Fitting a nanobody to an arsenate reductase

How does a binder hold on to a surface where greasy side chains lie among long, charged ones? The site considered here, on an arsenate reductase from Chitinophagaceae, spreads over helices, a strand and loops, and mixes leucine, valine and tyrosine with lysine, arginine and acidic residues. Covering nonpolar groups is generally favorable, but any polar group that loses its water needs a new partner.

The target sequence, which may be one domain of the protein, is: MITLLHINTCSKSRCALDFVQTSHQEFEIRDYIADPLNKAELQDLLEKLKAKPLDIIRKGALLFKEQYEGKVLSDAEWIEVLVEHPALLERPILIDGEVALVGRPPERIAAYLQTKG

The starting binder, a nanobody of 124 residues, is: QVQLVESGGGLVQAGGSLTLSCVASGRTAIIFDMGWFRQAPGKEREFVAAIEWIGGSTNYADSVKGRFTISRDDAKNTVYLQMNSLKPEETAVYYCAASQNESFGGSPDRVHYWGQGTQVTVSS

Co-folded model of the target and the binder:
Amino acid sequence: MITLLHINTCSKSRCALDFVQTSHQEFEIRDYIADPLNKAELQDLLEKLKAKPLDIIRKGALLFKEQYEGKVLSDAEWIEVLVEHPALLERPILIDGEVALVGRPPERIAAYLQTKG
Amino acid sequence: QVQLVESGGGLVQAGGSLTLSCVASGRTAIIFDMGWFRQAPGKEREFVAAIEWIGGSTNYADSVKGRFTISRDDAKNTVYLQMNSLKPEETAVYYCAASQNESFGGSPDRVHYWGQGTQVTVSS
Repeated sequence: MITLLHINTCSKSRCALDFVQTSHQEFEIRDYIADPLNKAELQDLLEKLKAKPLDIIRKGALLFKEQYEGKVLSDAEWIEVLVEHPALLERPILIDGEVALVGRPPERIAAYLQTKG
Repeated sequence: QVQLVESGGGLVQAGGSLTLSCVASGRTAIIFDMGWFRQAPGKEREFVAAIEWIGGSTNYADSVKGRFTISRDDAKNTVYLQMNSLKPEETAVYYCAASQNESFGGSPDRVHYWGQGTQVTVSS
């Protein structure tokens, strides 16, 4: 089961949705703003991505620039920032079992889906 | 999991050319950057070249610009490093490298998958 972490206001996220919708794969959409990821879900996601929490934070977001840029926080503290501020999560993200993929550029999602066949 | 296997290393005279290959296998669709680092005896691994898996954008260390070319064969999941006008100081073990979900940015700390390395020796 593929899960796409998605919001409609992001053009790259809409591209990824289109790729998933036109695939031969069963999938679900998670609106991570309306239904935010909790701490355990974020930890699991980071393991699948092989990423640090800061790697999946939208550093161009005004909130990040105003309140967090330049600060030295632990990984646990960055996870708490993502729990508190779901809008800081980078998107889109595809989750497929033990694998996760940031869809930037969204063509990475298309390439991944082609390998599932 | 991604596995990387290098080939093409060897002995070459200064001013000569050599082509390295790296074949990626496993979950290759998760790769963001693929490329090369090198390590001379007693030195730290240093960035050589990278190619973005999707889109094909390339980046080179200043010391190799104009002499080295990185390229990719999508059908074979293979990245090539064409090394021309080789210098003795370029003698090193060359490592294939790949990242998941981010660019190397020239840093070995951002590499998630390493090959075992292939020796390049440039004789004076």

All structures and binding effects described here are computed, and none has been measured. Residues are numbered sequentially along each chain, without an antibody numbering scheme. Each mutant is made from the best design so far, called the template, and compared with it. The swaps fall in the nanobody's binding loops, CDR1, CDR2 and CDR3.

What happens when CDR1 takes two swaps, I to N at position 30 and I to T at position 31? The backbone of I30 hydrogen-bonds to target R108, which I31 only grazes. The pair is predicted to be severely damaging, and the mutant has no reliable placement on the target. Lost hydrophobic character may be responsible, though this mutant cannot separate the two swaps.

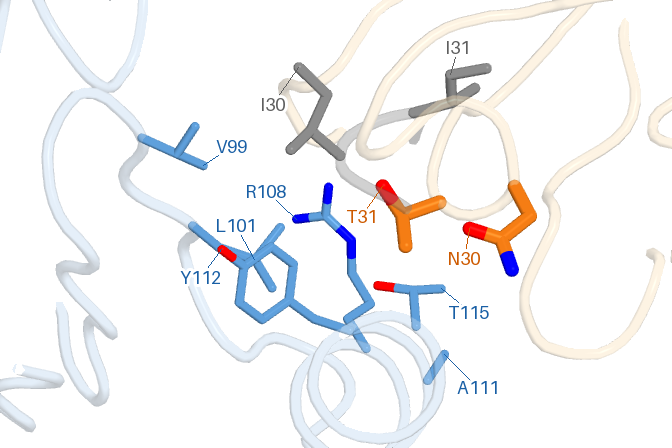
I to N at position 30 and I to T at position 31, overlaid on the template's pose near target V99, R108 and Y112, with old side chains gray, new ones orange and target residues blue. These views use one predicted model apiece and draw its polar contacts as dashes; a bond that most other predictions lack is treated as absent in the text.

How does CDR3 respond to N to Y at position 101 together with E to N at position 102? N101 hydrogen-bonds to target R108 and to the backbone of target L49 and V102, while E102 sits near the like charge of target D55. The mutant comes out behind in the prediction, with no dependable bound arrangement. Tyrosine probably cannot reproduce the small amide's bonds, but either swap could contribute.

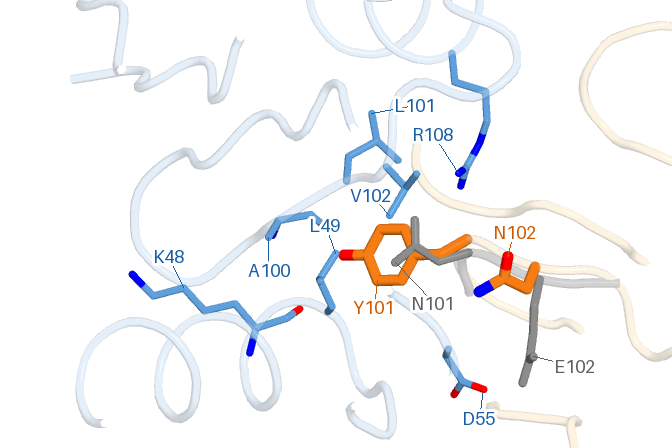
N to Y at position 101 and E to N at position 102, overlaid on the template's pose near target L49, D55, V102 and R108.

Does E to D at position 52 matter, when this CDR2 glutamate only brushes target P105? The swap is predicted to be damaging, and the binder's placement becomes uncertain. The charge is unchanged, so the shorter reach may matter, but such a faint contact explains little.

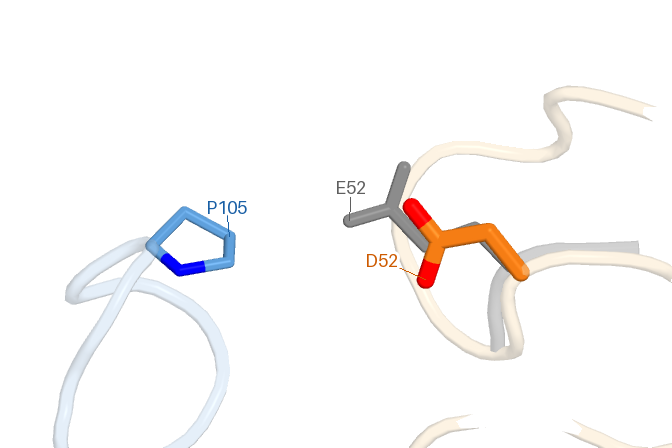
E to D at position 52, beside target P105.

Could N to E at position 101 suit a site where the asparagine bonds to target R108 and the target backbone? The modelled interface deteriorates sharply, leaving no trustworthy contacts to inspect. Glutamate can pair with arginine, but it is longer than asparagine and cannot donate a hydrogen bond to a backbone carbonyl, which may outweigh any attraction.

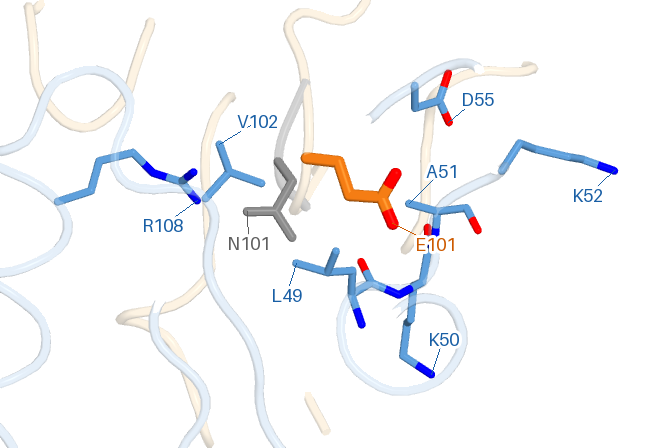
N to E at position 101, overlaid on the template's pose near target L49, D55, V102 and R108.

What about F to E at position 32, where the CDR1 ring rests against target R108? This mutant falls far behind in the prediction and finds no convincing fit. A flat ring can lie along an arginine, and a flexible, strongly hydrated acid is apparently a poor substitute despite its opposite charge.

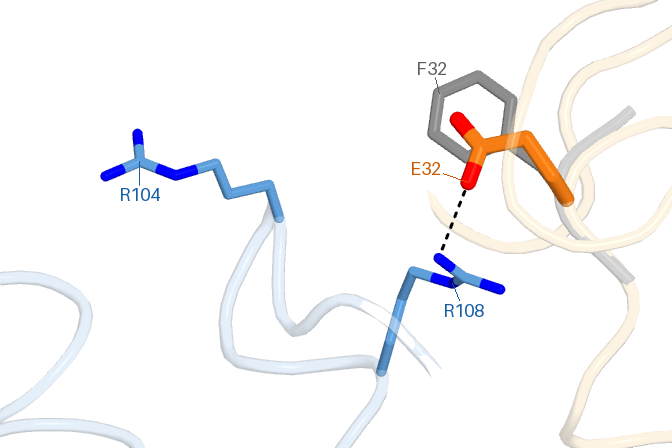
F to E at position 32, with target R104 and R108.

What does I to T at position 31 do alone, given that the isoleucine scarcely reaches target R108? It is predicted to be highly damaging, with no clear binding geometry, so it could account for much of the earlier double mutant's loss. The light contact does not explain this. Perhaps I31 supports the shape of CDR1.

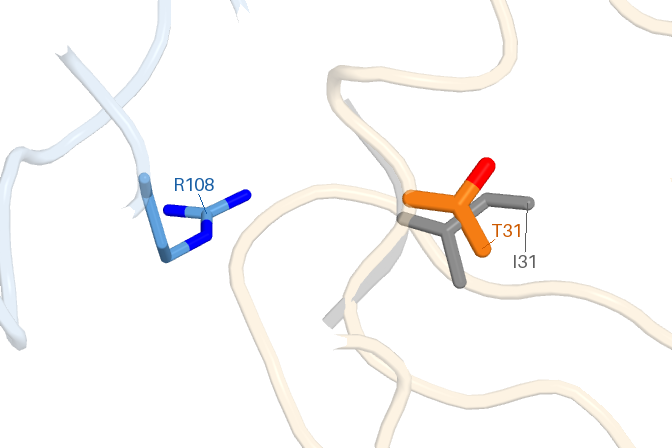
I to T at position 31, beside target R108.

Would I to H at position 31, putting a ring at that same glancing contact, behave differently? Again the modelled interface deteriorates greatly, and the complex is poorly defined. Threonine and histidine differ in size but are both more polar than isoleucine, suggesting that the loop needs an aliphatic side chain here.

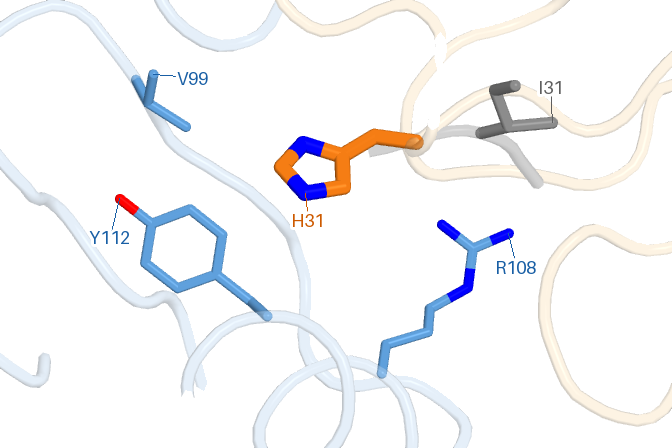
I to H at position 31, with target V99, R108 and Y112.

Can moving a branch, with I to L at position 30, make a difference where the isoleucine contributes a backbone hydrogen bond to target R108? The swap is predicted to be advantageous, and this mutant becomes the template. L30 keeps the bond and also nestles against target V99 and Y112. Leucine branches farther from the backbone, which probably brings its methyl groups within reach of this nonpolar patch.

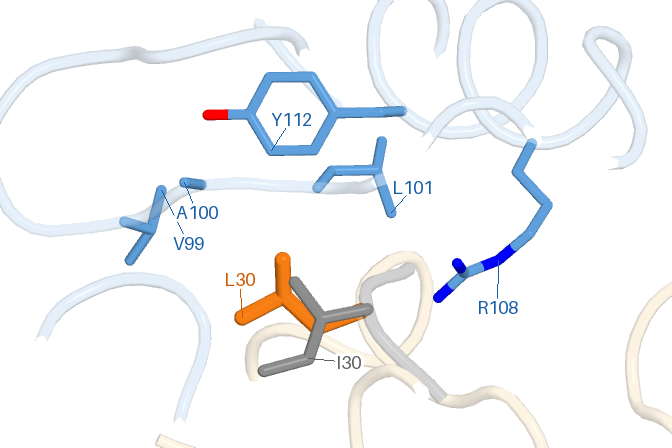
I to L at position 30, with target V99, R108 and Y112.

What follows from L to Q at position 30, replacing the side chain that now meets target V99 and Y112? The prediction puts the mutant far behind, without a credible docked arrangement. Glutamine has enough length, but its amide would likely give up water for a largely nonpolar surface, a poor exchange.

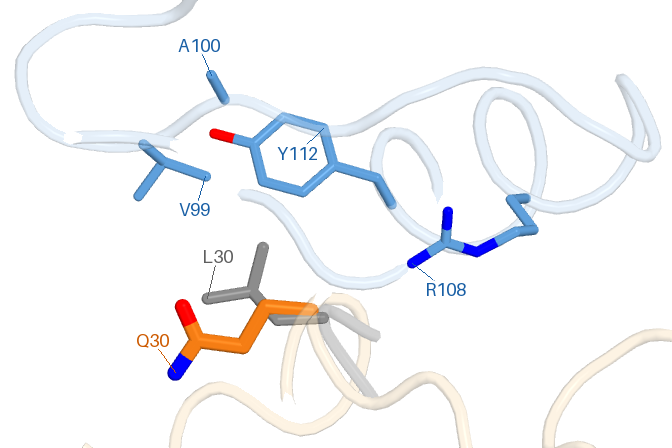
L to Q at position 30, with target V99, R108 and Y112.

How do F to I at position 32 and Y to R at position 113 fare together? F32 leans on target R108, and Y113, in CDR3, just reaches target K50. The combination is predicted to be very damaging, and no reliable complex emerges. Removing the ring and placing a positive charge near a lysine are both plausible causes, and their effects cannot be separated.

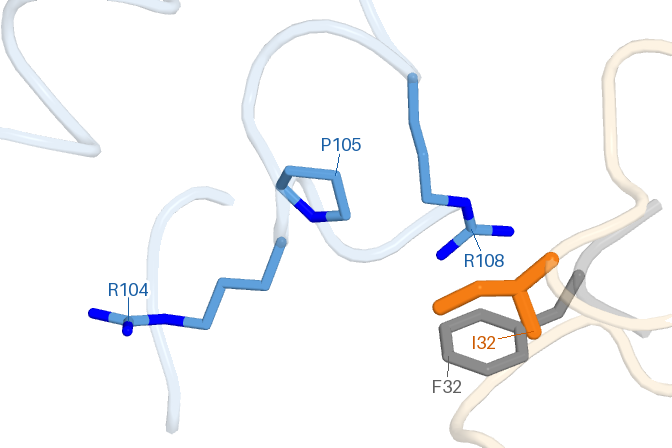
F to I at position 32, with target R104, P105 and R108.

And F to Y at position 32, which adds a hydroxyl to the ring lying on target R108? This is predicted to be tolerated, with no real change, so the template keeps phenylalanine. Y32 rests on the same arginine, suggesting that the ring does the work and the hydroxyl adds little.

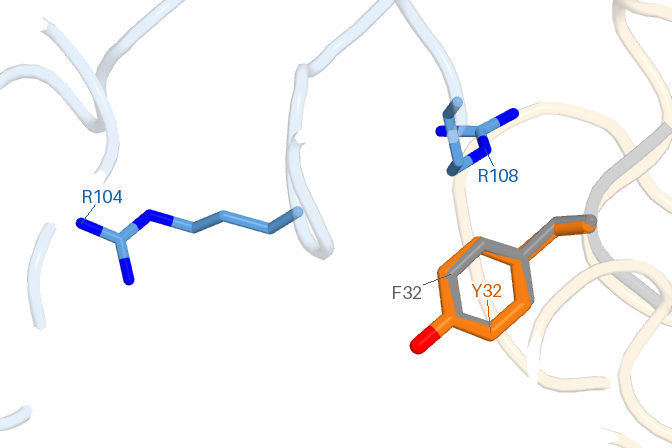
F to Y at position 32, with target R104 and R108.

Does Y to H at position 113 change anything, given the tyrosine's faint contact with target K50? The mutant comes out about level in the prediction and is not carried forward. H113 makes no lasting contact with the target, and binder Q100 loses its hydrogen bond to the backbone of target K48. Neither interaction seems decisive in this setting.

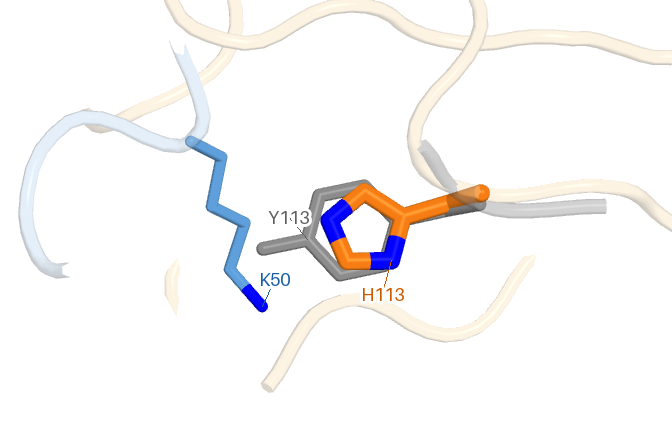
Y to H at position 113, beside target K50.

What if CDR3 takes S to G at position 103 along with Y to W at position 113? S103 has no consistent target partner, and Y113 skims target K50. The modelled interface improves, and both swaps enter the template. G103 still has no partner and W113 still only skims K50, but other binder residues gain contacts: Q100 bonds to the backbone of target A100, N101 meets target L49, and E102 presses against target D55. Glycine's flexibility, tryptophan's bulk or both may help the loop settle differently.

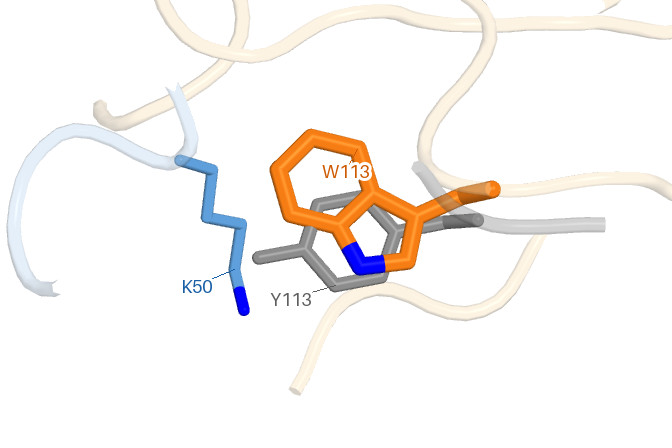
Y to W at position 113, beside target K50.

How does this template take N to Y at position 101 on its own? Here the asparagine fits against target L49 and V102 and hydrogen-bonds to the latter's backbone. The swap is predicted to be severely damaging, and the binder cannot be placed with confidence. Taken with the glutamate result, this suggests a tight space that suits a short, neutral amide.

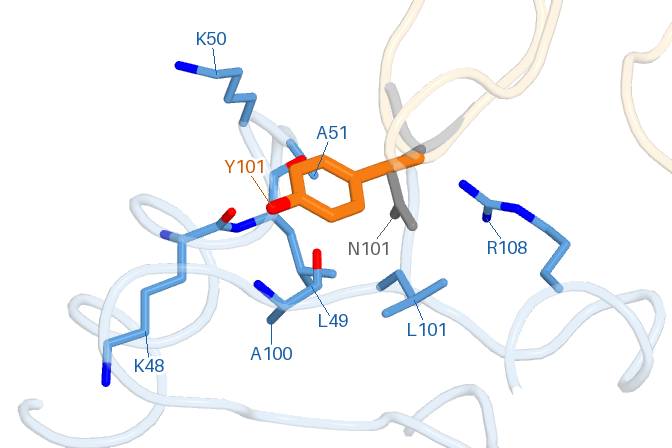
N to Y at position 101, overlaid on the template's pose near target L49, A100, L101 and R108.

What comes of F to W at position 32, enlarging the ring that covers target R108? The mutant comes out far behind in the prediction. W32 touches both R104 and R108 of the target, so the contacts alone do not explain the loss. Since tyrosine is tolerated, the broader indole may disturb the fit of neighboring residues.

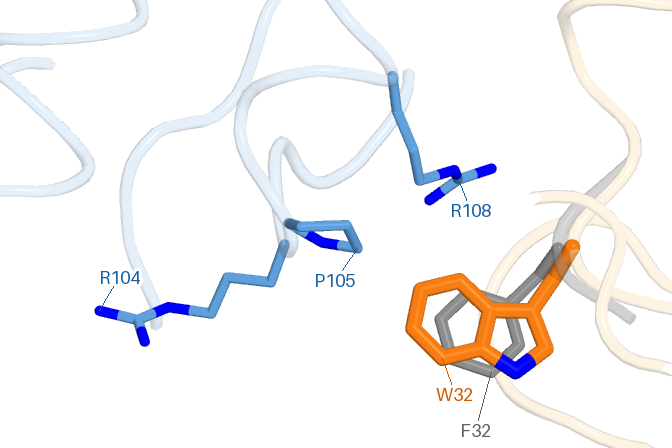
F to W at position 32, with target R104, P105 and R108.

What is the effect of E to T at position 102, where the glutamate lies against the similarly charged target D55? This mutant comes out ahead in the prediction and becomes the template. T102 stays against D55, although binder N101 no longer packs against target L49. Relief of repulsion between two acids is the likely reason, with the small neutral side chain preserving the contact.

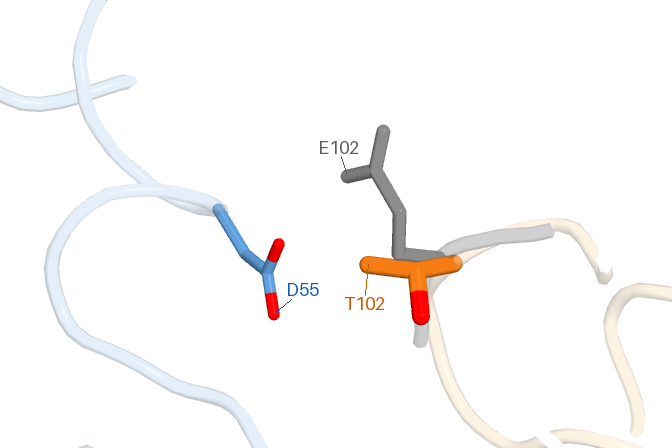
E to T at position 102, beside target D55.

How about S to G at position 99, a CDR3 serine with no persistent target contact? The modelled interface deteriorates. G99 has no such contact either, but binder Q100 loses its bond to the backbone of target K48, and binder N101 loses its packing against target L101. The serine may help hold these neighbors in position.

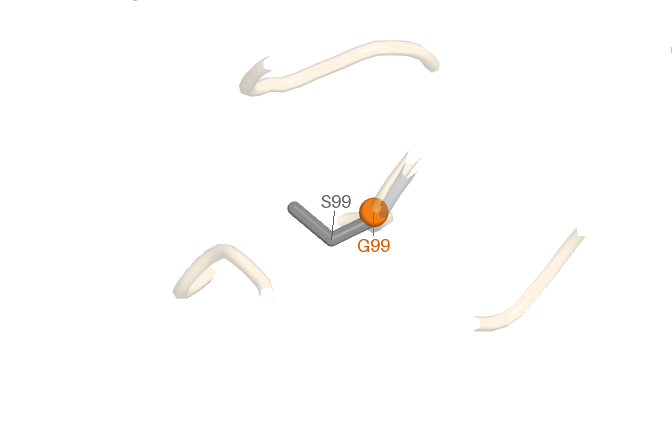
S to G at position 99, with no target residue near enough to draw.

Does D to A at position 33 register, when this CDR1 aspartate has no regular partner on the target? It is predicted to be damaging, and the template keeps aspartate. A33 also lacks a partner, so target contacts offer no explanation, though a role within the nanobody is possible.

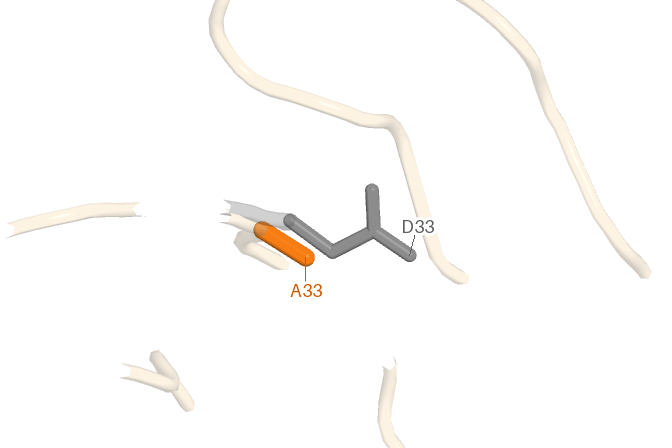
D to A at position 33, with no target residue near enough to draw.

The best design carries I to L at position 30, E to T at position 102, S to G at position 103 and Y to W at position 113. It comes out far ahead of the start in the prediction, with moderate confidence in its modelled interface.

Its sequence is: QVQLVESGGGLVQAGGSLTLSCVASGRTALIFDMGWFRQAPGKEREFVAAIEWIGGSTNYADSVKGRFTISRDDAKNTVYLQMNSLKPEETAVYYCAASQNTGFGGSPDRVHWWGQGTQVTVSS

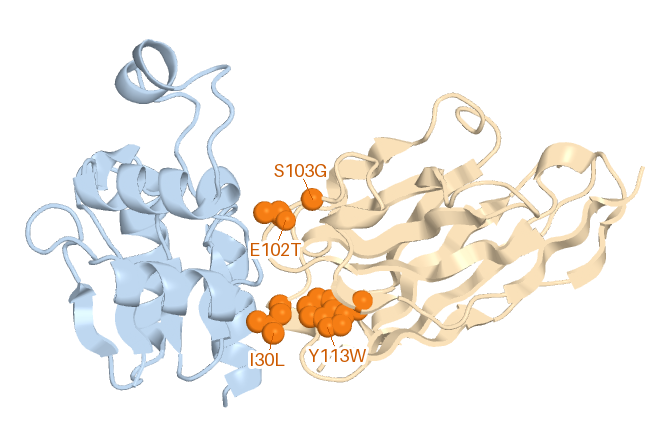
The whole final complex, with the target pale blue, the binder pale orange and the side chains that differ from the start as orange spheres.

Against this target, the predictions favor nonpolar coverage from CDR1 and CDR2. Leucine at position 30 lies on target V99 and Y112, a patch also contacted by binder R27 and A29. Phenylalanine or tyrosine at position 32 covers target R108, while binder I54 rests on target P105 and R108.

From CDR3 they favor hydrogen bonds to the target backbone. In the final model, binder N101 bonds to the backbone of target L49, A100 and V102 as well as to R108, and binder Q100 and H112 add further backbone bonds. Target D55 meets a small neutral threonine at position 102 and forms a salt bridge with binder R110, while binder W113 lies against target K50.

The predictions argue against polar side chains at binder positions 30 and 31, an acid or an oversized ring at 32, a bulky or acidic replacement at 101, and a negative charge at 102. They also favor keeping binder I31, D33, E52 and S99, which appear to matter even though they touch the target little or not at all.